# Mutating a minibinder against TsaB

The target is TsaB from Bacillota, the tRNA (adenosine(37)-N6)-threonylcarbamoyltransferase complex dimerization subunit type 1.

Target sequence: MNILAIDTTSTGLSIALVKGEESHYFTKEIGKSGHSATLMPQIDDMLKSHGVSVQNLDAVAVNVGPGSFTGIRIGVSAMTAIAFATGAKRIAVTSFDLIAHQRGEILAAVDAGHGNLYLAKCRNGKVLETSFCEASDAAKISGAVFTTLNDVGQTLAEVVKEKAQNGEYVNVFEPFYMRKSQAEREKDEV

Starting minibinder: DPEFPFSEEDEPYEEFFRQLFKFLGVDDDEAFDKFMDFFDSNGGDGSDIDDIVKFLKKLLSAAQ

Predicted structure:
Amino acid sequence: MNILAIDTTSTGLSIALVKGEESHYFTKEIGKSGHSATLMPQIDDMLKSHGVSVQNLDAVAVNVGPGSFTGIRIGVSAMTAIAFATGAKRIAVTSFDLIAHQRGEILAAVDAGHGNLYLAKCRNGKVLETSFCEASDAAKISGAVFTTLNDVGQTLAEVVKEKAQNGEYVNVFEPFYMRKSQAEREKDEV
Amino acid sequence: DPEFPFSEEDEPYEEFFRQLFKFLGVDDDEAFDKFMDFFDSNGGDGSDIDDIVKFLKKLLSAAQ
């Protein structure tokens, strides 16, 4: 089974390729605006380096969020286009799925900018509830678990393999924003 | 703060979509120009993923 998975929701770029029983992955720090220039060349390099044709992908996977609005849009656009062009199945992953993987009960946290946090209570890899946390309240939180860039590629490969084994596919990638865009927030505050 | 310098609407999507088209084997400059015209006409405020995918579906079907 061949699965291509990406995460573009933060300042890093993570790509994982599941090729049968093998997994190949990396995480690279690329900064805030680097995804648009680097994503497609890195996908192409990953596939070519491991002898996988895009037409032979059984599934594609993407982190739908929460995270960077721009990063989510780039990642979701790329994987949706590939899935449509190839007929590959779709596996949706969230930032909380990656944080909660192989952990018991945790409070997962994702940087929401300006000291704010996206939060999720998780148990045994499952998200139980989510919330947005303002910066003033975020300073009082202890014991939150954050994803590190060093582990994202490996975790991504493991999570998508598990979802594929369980038949956890989606018909469409739906971005998981948890917060309205800056433009939408400005309209609401009028 | 993500997107701080300017705003979310100020995104350099042209290079990304050009690379995506090349990756998918769509070698048609006229089709790409039509897609970017569609995207710019709708992308000033609401580059909805569903609309982008719908247009890509149309282009990919026509290229076959």

All structures and binding effects described here were computed, and none was measured.

## Y13F, L20I and S47T

In the binder's first helix, Tyr13 lay against target Ile74, and Leu20 against target Met40 and Ala81. Ser47, in a loop, had no regular partner. The triple mutant scored below the starting design, which remained the running best. It could not be placed reliably on the target, and no single mutation could be blamed.

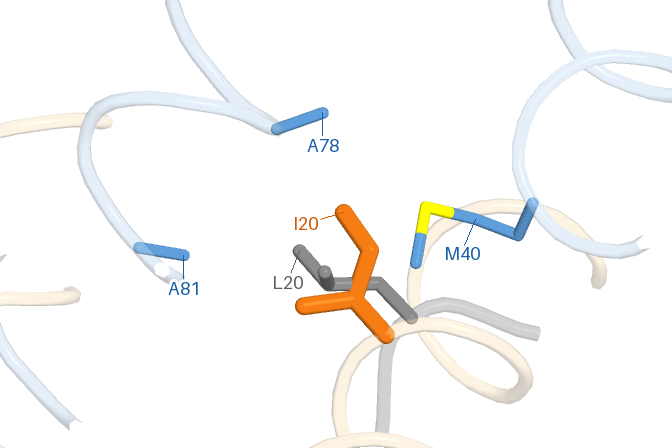
L20I near target Met40, Ala78 and Ala81, with the old side chain gray, the new one orange and target residues blue. Each close-up shows one of several predicted models, with close polar atoms joined by dashes; the text counts only contacts that most of the models share.

## L20Q

Here binder Leu20 alone changed, giving glutamine its place against target Met40 and Ala81. The mutation was expected to reduce affinity, and the binding mode became uncertain. An amide probably found no hydrogen-bond partners in this nonpolar patch.

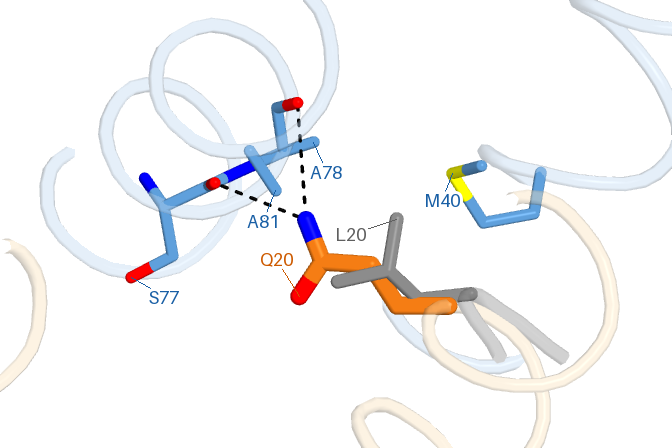
L20Q with target Met40, Ser77, Ala78 and Ala81.

## E9N

Binder Glu9 sat in the N-terminal loop with no lasting target contact. The mutant scored level with the running best and was not kept. Asn9 was equally unengaged, so the charge there seemed to matter little.

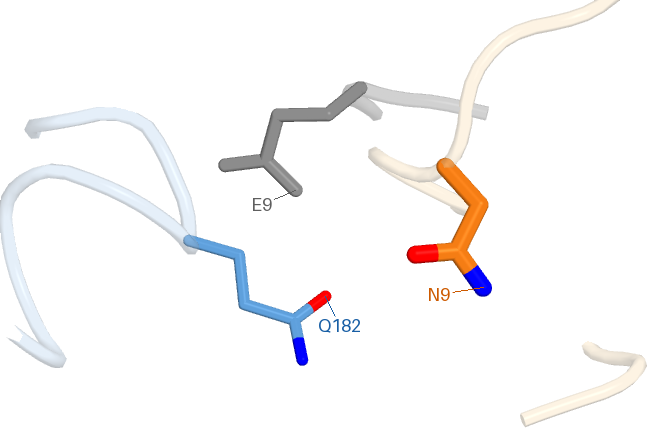
E9N and target Gln182, with the old binder superimposed on the new pose.

## P2R, F16L, V53L and L60I

Binder Phe16, in the first helix, reached across target Ser36, Met40, Ile74, Ser77 and Ala78. In the third helix, Val53 met target Thr80 and Leu60 met target Phe84, while Pro2 was free in a loop. This mutant was inferior by the score and had no dependable pose. Shrinking the well-surrounded Phe16 was a plausible cause, though it was not isolated.

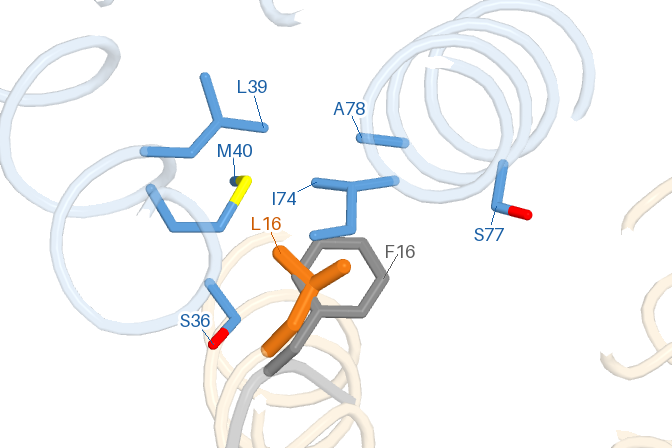
F16L among target Ser36, Leu39, Met40, Ile74, Ser77 and Ala78.

## D1A, F4L and F23R

Binder Asp1 and Phe4, both in the N-terminal loop, only brushed target His114 and Lys32, respectively. Phe23, in the first helix, nestled among target Met40, Ile43, Asp44, Leu47, Val54 and Ile82. The mutant scored far below the running best, and no convincing complex emerged. I suspect the cost of putting a charge into that largely hydrophobic pocket, even with target Asp44 nearby, but the other mutations may have contributed.

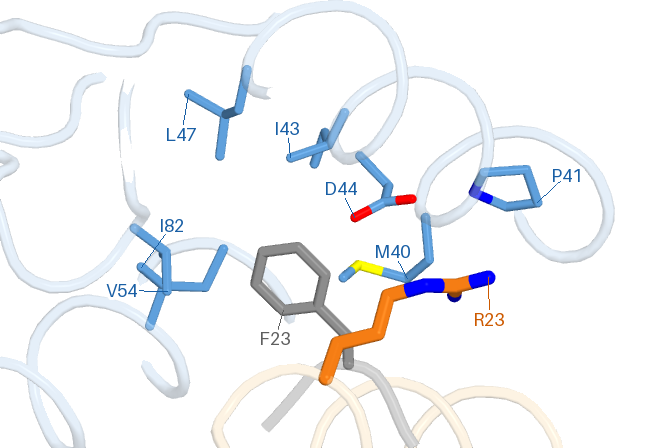
F23R with target Met40, Pro41, Ile43, Asp44, Leu47, Val54 and Ile82.

## K57L

Binder Lys57, in the third helix, rested on target Phe84. Leucine was expected to enhance affinity, and this mutant became the running best. Leu57 kept that contact, and the backbone of binder Ser47 gained a hydrogen bond to target Arg73. Leucine probably offered the aromatic ring a nonpolar surface without bringing a charge along.

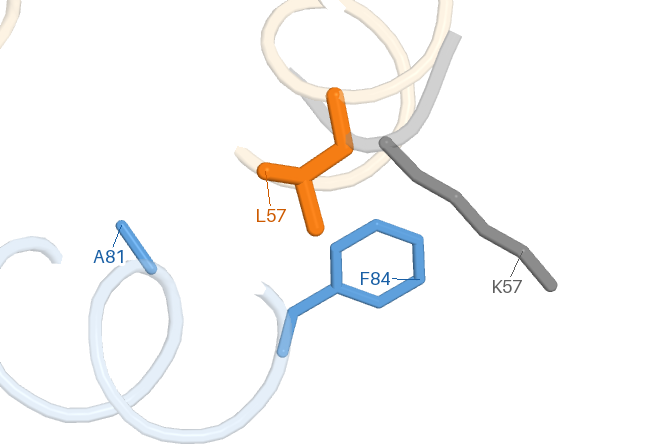
K57L beside target Ala81 and Phe84.

## L20Y

In the running best, binder Leu20 fitted against target Met40, Ala78 and Ala81. Tyrosine was expected to reduce affinity greatly, and left the pose unresolved. Alanines let a partner come close to the target's helical backbone, so there was probably little room for a large, rigid ring.

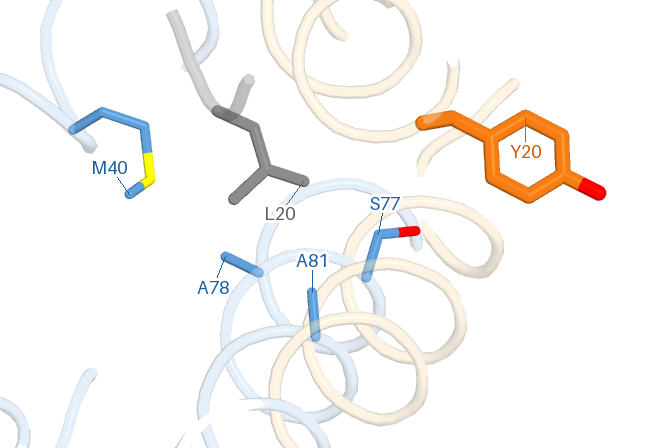
L20Y near target Met40, Ser77, Ala78 and Ala81, with the mutant superimposed on the earlier design's pose.

## F4H, E9K and L56N

Binder Phe4 grazed target His114, Glu9 had no partner, and Leu56, in the third helix, just reached target Ala81. Together the mutations scored below the running best.

His4 still grazed target His114, Lys9 skimmed target Thr70, and Asn56 lost touch. Binder Leu24 and Leu57 picked up target Ala81, but binder Glu11 and Ser47 lost hydrogen bonds to target Ser36 and Arg73, and binder Ile49 left target Pro175. Those distant losses suggested a subtly altered fit, which could not be traced to one mutation.

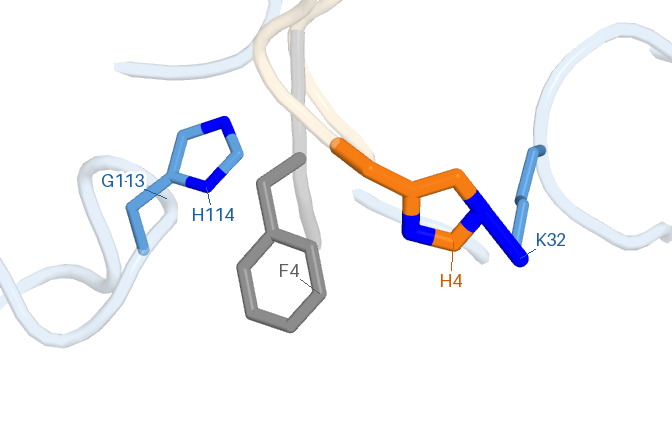
F4H with target Lys32, Gly113 and His114.

## I49F

Binder Ile49, early in the third helix, leaned on target Arg73 and Pro175. Phenylalanine was superior by the score and joined K57L in the running best. Phe49 held those contacts and added target Val76, although the hydrogen bond from binder Ser47 to target Arg73 disappeared. The larger ring seemed to fill the space between the target's helix and its proline-bearing loop more completely.

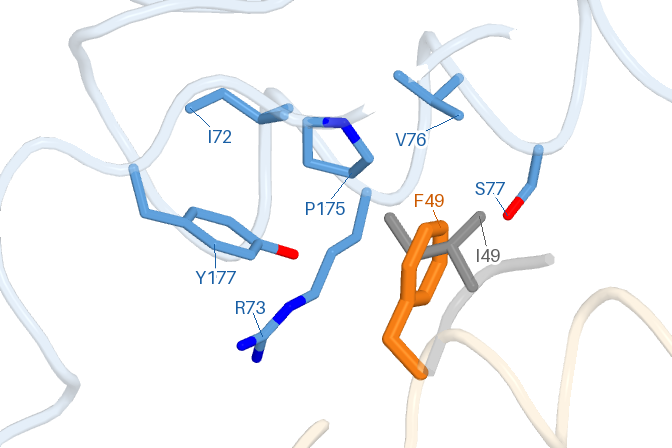
I49F among target Ile72, Arg73, Val76, Ser77, Pro175 and Tyr177.

## E15T, Q19G, D29E and A31L

In the binder's first helix, Glu15 had no steady partner and Gln19 lay over target Met40 and Pro41. Asp29 and Ala31, in the second helix, were not engaged with the target. The mutant scored above the running best, and all four mutations were carried forward.

Thr15 now met target Ala37, Gly19 only grazed target Met40, and Glu29 and Leu31 stayed clear. The backbone of binder Pro12 gained a hydrogen bond to target Ser36, while binder Leu24 lost target Ile82. Smaller side chains may have let the first helix settle closer, but the credit belonged to the group.

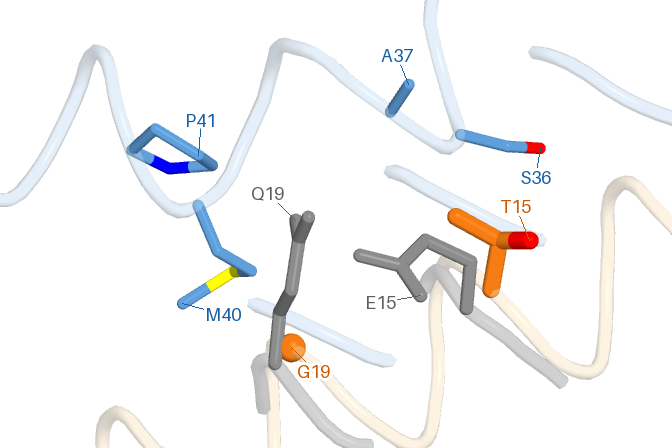
Q19G and E15T with target Ser36, Ala37, Met40 and Pro41.

## D1S, P2R and E14K

Binder Pro2 touched target Gln182, whereas Asp1 at the terminus and Glu14 in the first helix had no regular contacts. Affinity was expected to stay about the same, and the running best stood. The pose shifted and none of the new residues engaged the target, so the proline contact appeared dispensable.

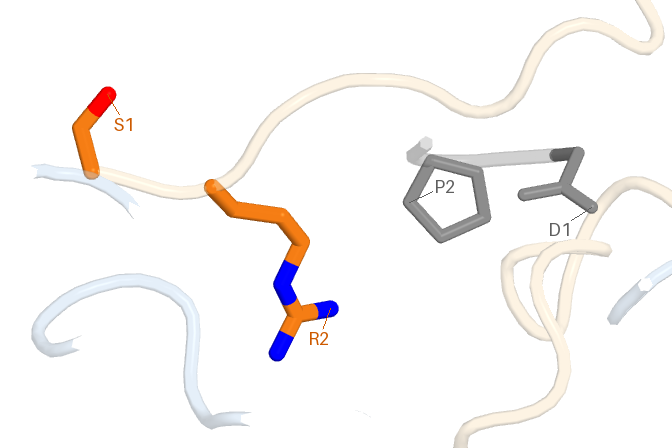
D1S and P2R, with the old binder superimposed on the new pose and no target residue close enough to draw.

## E3D

Binder Glu3, in the N-terminal loop, hydrogen-bonded to target His114 through both backbone and side chain. The score could hardly separate this mutant from the running best, which was retained. The shorter Asp3 lost both bonds, suggesting that such links from a probably mobile tail were worth little.

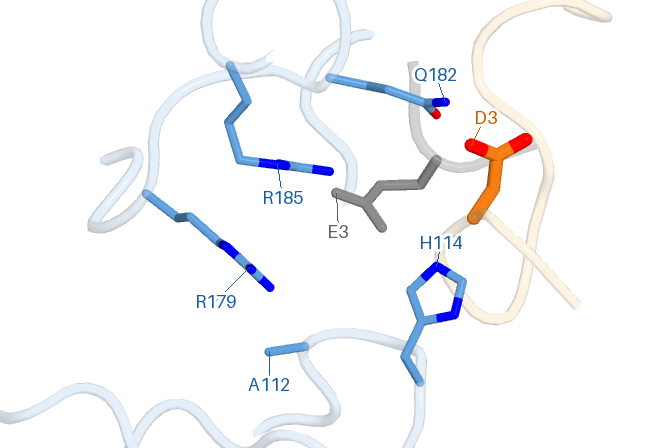
E3D with target Ala112, His114, Arg179, Gln182 and Arg185.

## L20R

Arginine took the place of binder Leu20, which still sat on target Met40 and Ala81. By the score this mutant was far inferior, and it found no trustworthy pose. A long, charged side chain presumably suffered both the polarity problem inferred for glutamine and the crowding inferred for tyrosine.

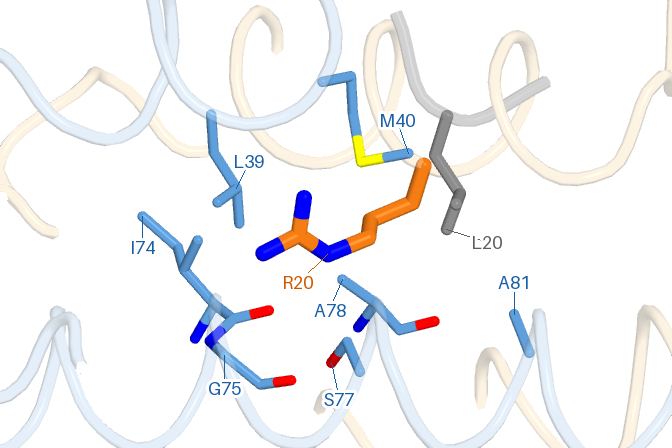
L20R near target Leu39, Met40, Ile74, Gly75, Ser77, Ala78 and Ala81, with the mutant superimposed on the earlier design's pose.

## Y13F, V53L and S61Q

Binder Tyr13 now contacted target Thr70, Arg73 and Ile74. In the third helix, Val53 touched target Thr80 and Ser61 touched target Phe84. The combination was expected to enhance affinity and became the running best.

Phe13 kept target Thr70 and Ile74, Leu53 moved to target Ser77, and Gln61 stayed on target Phe84. Dropping a hydroxyl and lengthening the other side chains may have improved packing along this target helix, though their shares were unknown. Y13F and V53L had each appeared in a lower-scoring mutant, showing how little a group's result says about its members.

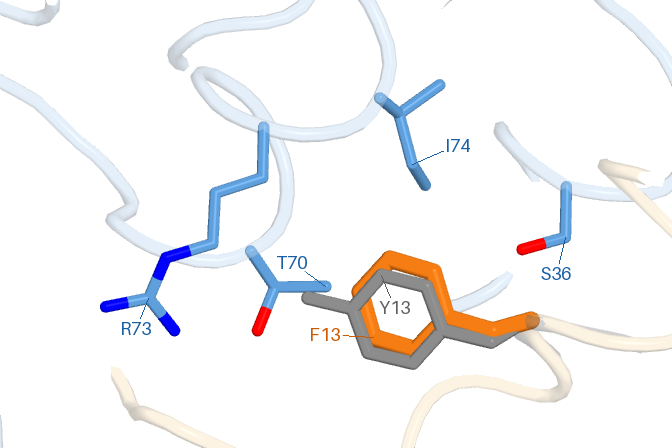
Y13F with target Ser36, Thr70, Arg73 and Ile74.

## S7Q, P12I and G46P

All three positions lay in binder loops. Ser7 was free, Pro12 rested on target Ser36 and hydrogen-bonded to it through the backbone, and Gly46 skimmed target Arg73, Ser181 and Glu184. The mutant scored about the same as the running best and was set aside.

In a shifted pose, Gln7 stayed free, Ile12 kept the packing without the hydrogen bond, and Pro46 met target Phe69 and Tyr177. Binder Phe4, Phe13 and Thr15 gained target Phe69, Arg73 and Ser36, respectively, but binder Glu11 lost target Ser33 and its hydrogen bonds to target Ser36. Gains and losses may have cancelled.

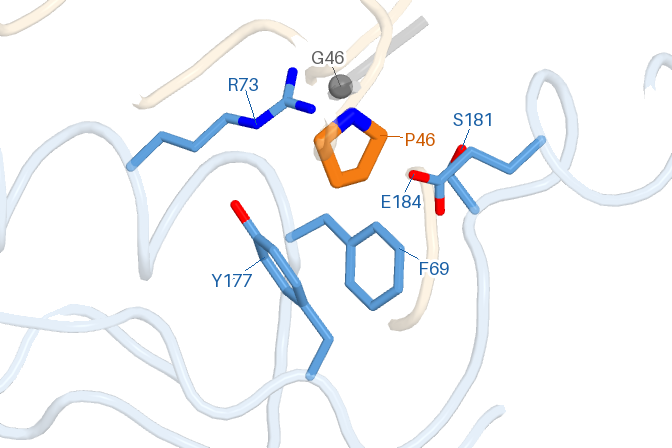
G46P in the triple mutant, with target Phe69, Arg73, Tyr177, Ser181 and Glu184.

## G46P

This time proline alone replaced binder Gly46, with its glancing contacts to target Arg73, Ser181 and Glu184. No real change in affinity was expected, so glycine stayed. Pro46 did settle against target Phe69, Arg73, Tyr177 and Ser181, and the contacts did not explain why this brought no gain.

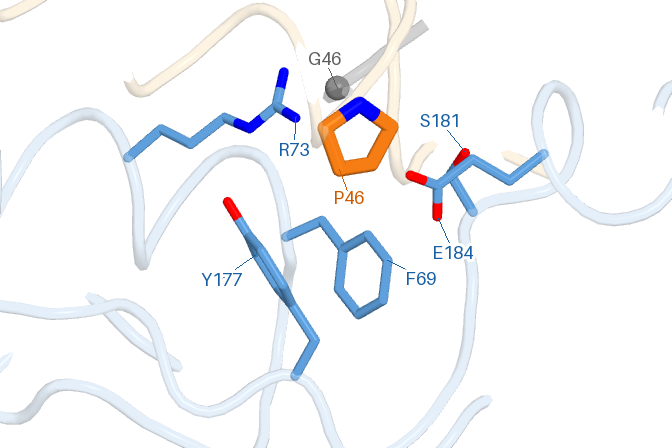
G46P alone, with target Phe69, Arg73, Tyr177, Ser181 and Glu184.

## E3R, F49E and D50N

Binder Glu3 lightly touched target Thr11, Phe49 lay against target Arg73, Val76 and Pro175, and neighboring Asp50 had no steady partner. The mutant scored far below the running best.

Arg3 and Asn50 were unengaged. Glu49 formed a salt bridge with target Arg73 and a hydrogen bond to target Tyr177, and kept target Pro175 but lost target Val76. Binder Phe13 also gained target Arg73. The polar bonds probably could not repay the loss of the ring and the desolvation of a carboxylate. That reading fitted the earlier gain from I49F, although F49E was not tested alone.

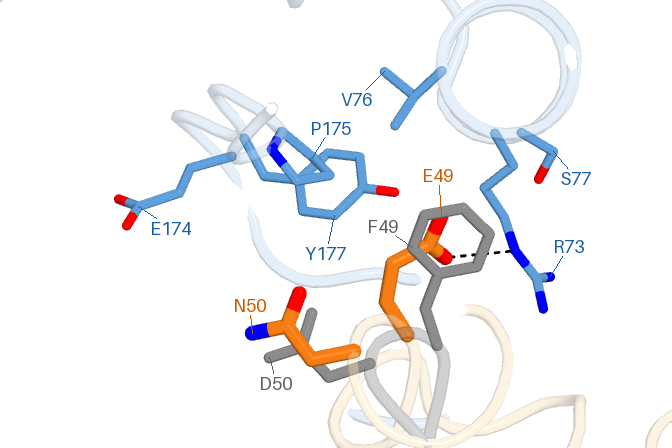
F49E and D50N with target Arg73, Val76, Ser77, Glu174, Pro175 and Tyr177.

## D40R

Binder Asp40, in the second helix, had no lasting contact with the target. Reversing its charge left the score essentially unchanged, and the mutation was not kept. Arg40 stayed clear too, which probably explained the tolerance. Elsewhere, binder Phe13 gained target Arg73, while binder Glu11 and Pro12 lost their packing against target Ile74 and Ser36, respectively.

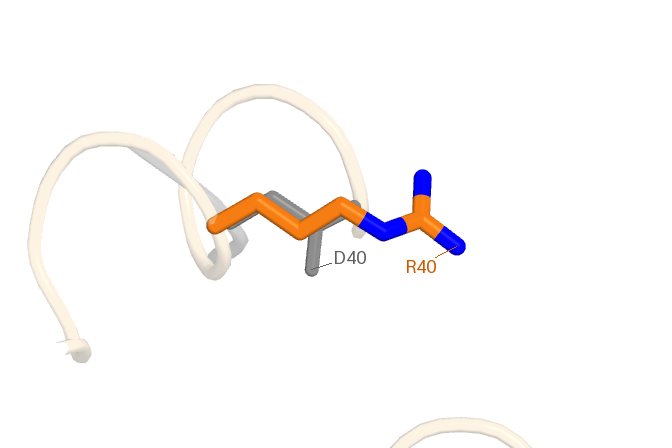
D40R, with no target residue close enough to draw.

## The best design overall

The best design carried Y13F, E15T, Q19G, D29E, A31L, I49F, V53L, K57L and S61Q. It scored far above the starting design, and its interface was predicted with confidence.

Final minibinder: DPEFPFSEEDEPFETFFRGLFKFLGVDDEELFDKFMDFFDSNGGDGSDFDDILKFLLKLLQAAQ

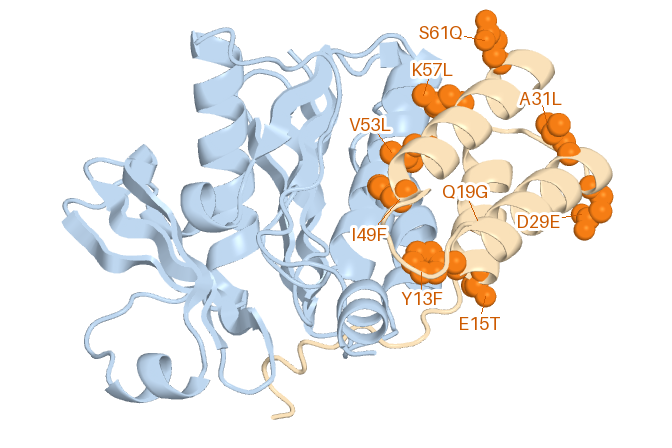
The final complex, with the target pale blue, the binder pale orange and side chains that differ from the start as orange spheres.

## What the predictions favor against TsaB

The predictions favored hydrophobic side chains laid along the target helices bearing Met40 and Ile74 to Phe84. In the binder's first helix, that meant Phe13 on target Thr70 and Ile74, Phe16 between the two helices, Leu20 on target Met40 and Ala81, and Phe23 in the pocket around target Ile43, Val54 and Ile82. Leu20 outscored every replacement tried, while the evidence for these phenylalanines came from combined mutations and contacts.

In the binder's third helix, the clearest preferences were phenylalanine over isoleucine at 49, against target Arg73, Val76 and Pro175, and leucine over lysine at 57, against target Phe84. Binder Leu53, Leu60 and Gln61 extended that face. Small residues at binder positions 15 and 19 were favored only as part of a group.

Around this core, binder Phe6 packed among target Phe69, Ala112 and Tyr118, binder Glu11 and Pro12 hydrogen-bonded to target Ser36, and binder Asp45 formed a salt bridge with target Lys187, though none was tested singly. Changes at the N-terminal tip or at positions away from the target generally offered little. The predictions argued against polar, charged or bulky residues at binder position 20 and, less directly, against shrinking Phe16 or trading the rings at 23 and 49 for charges, even where a salt bridge could form.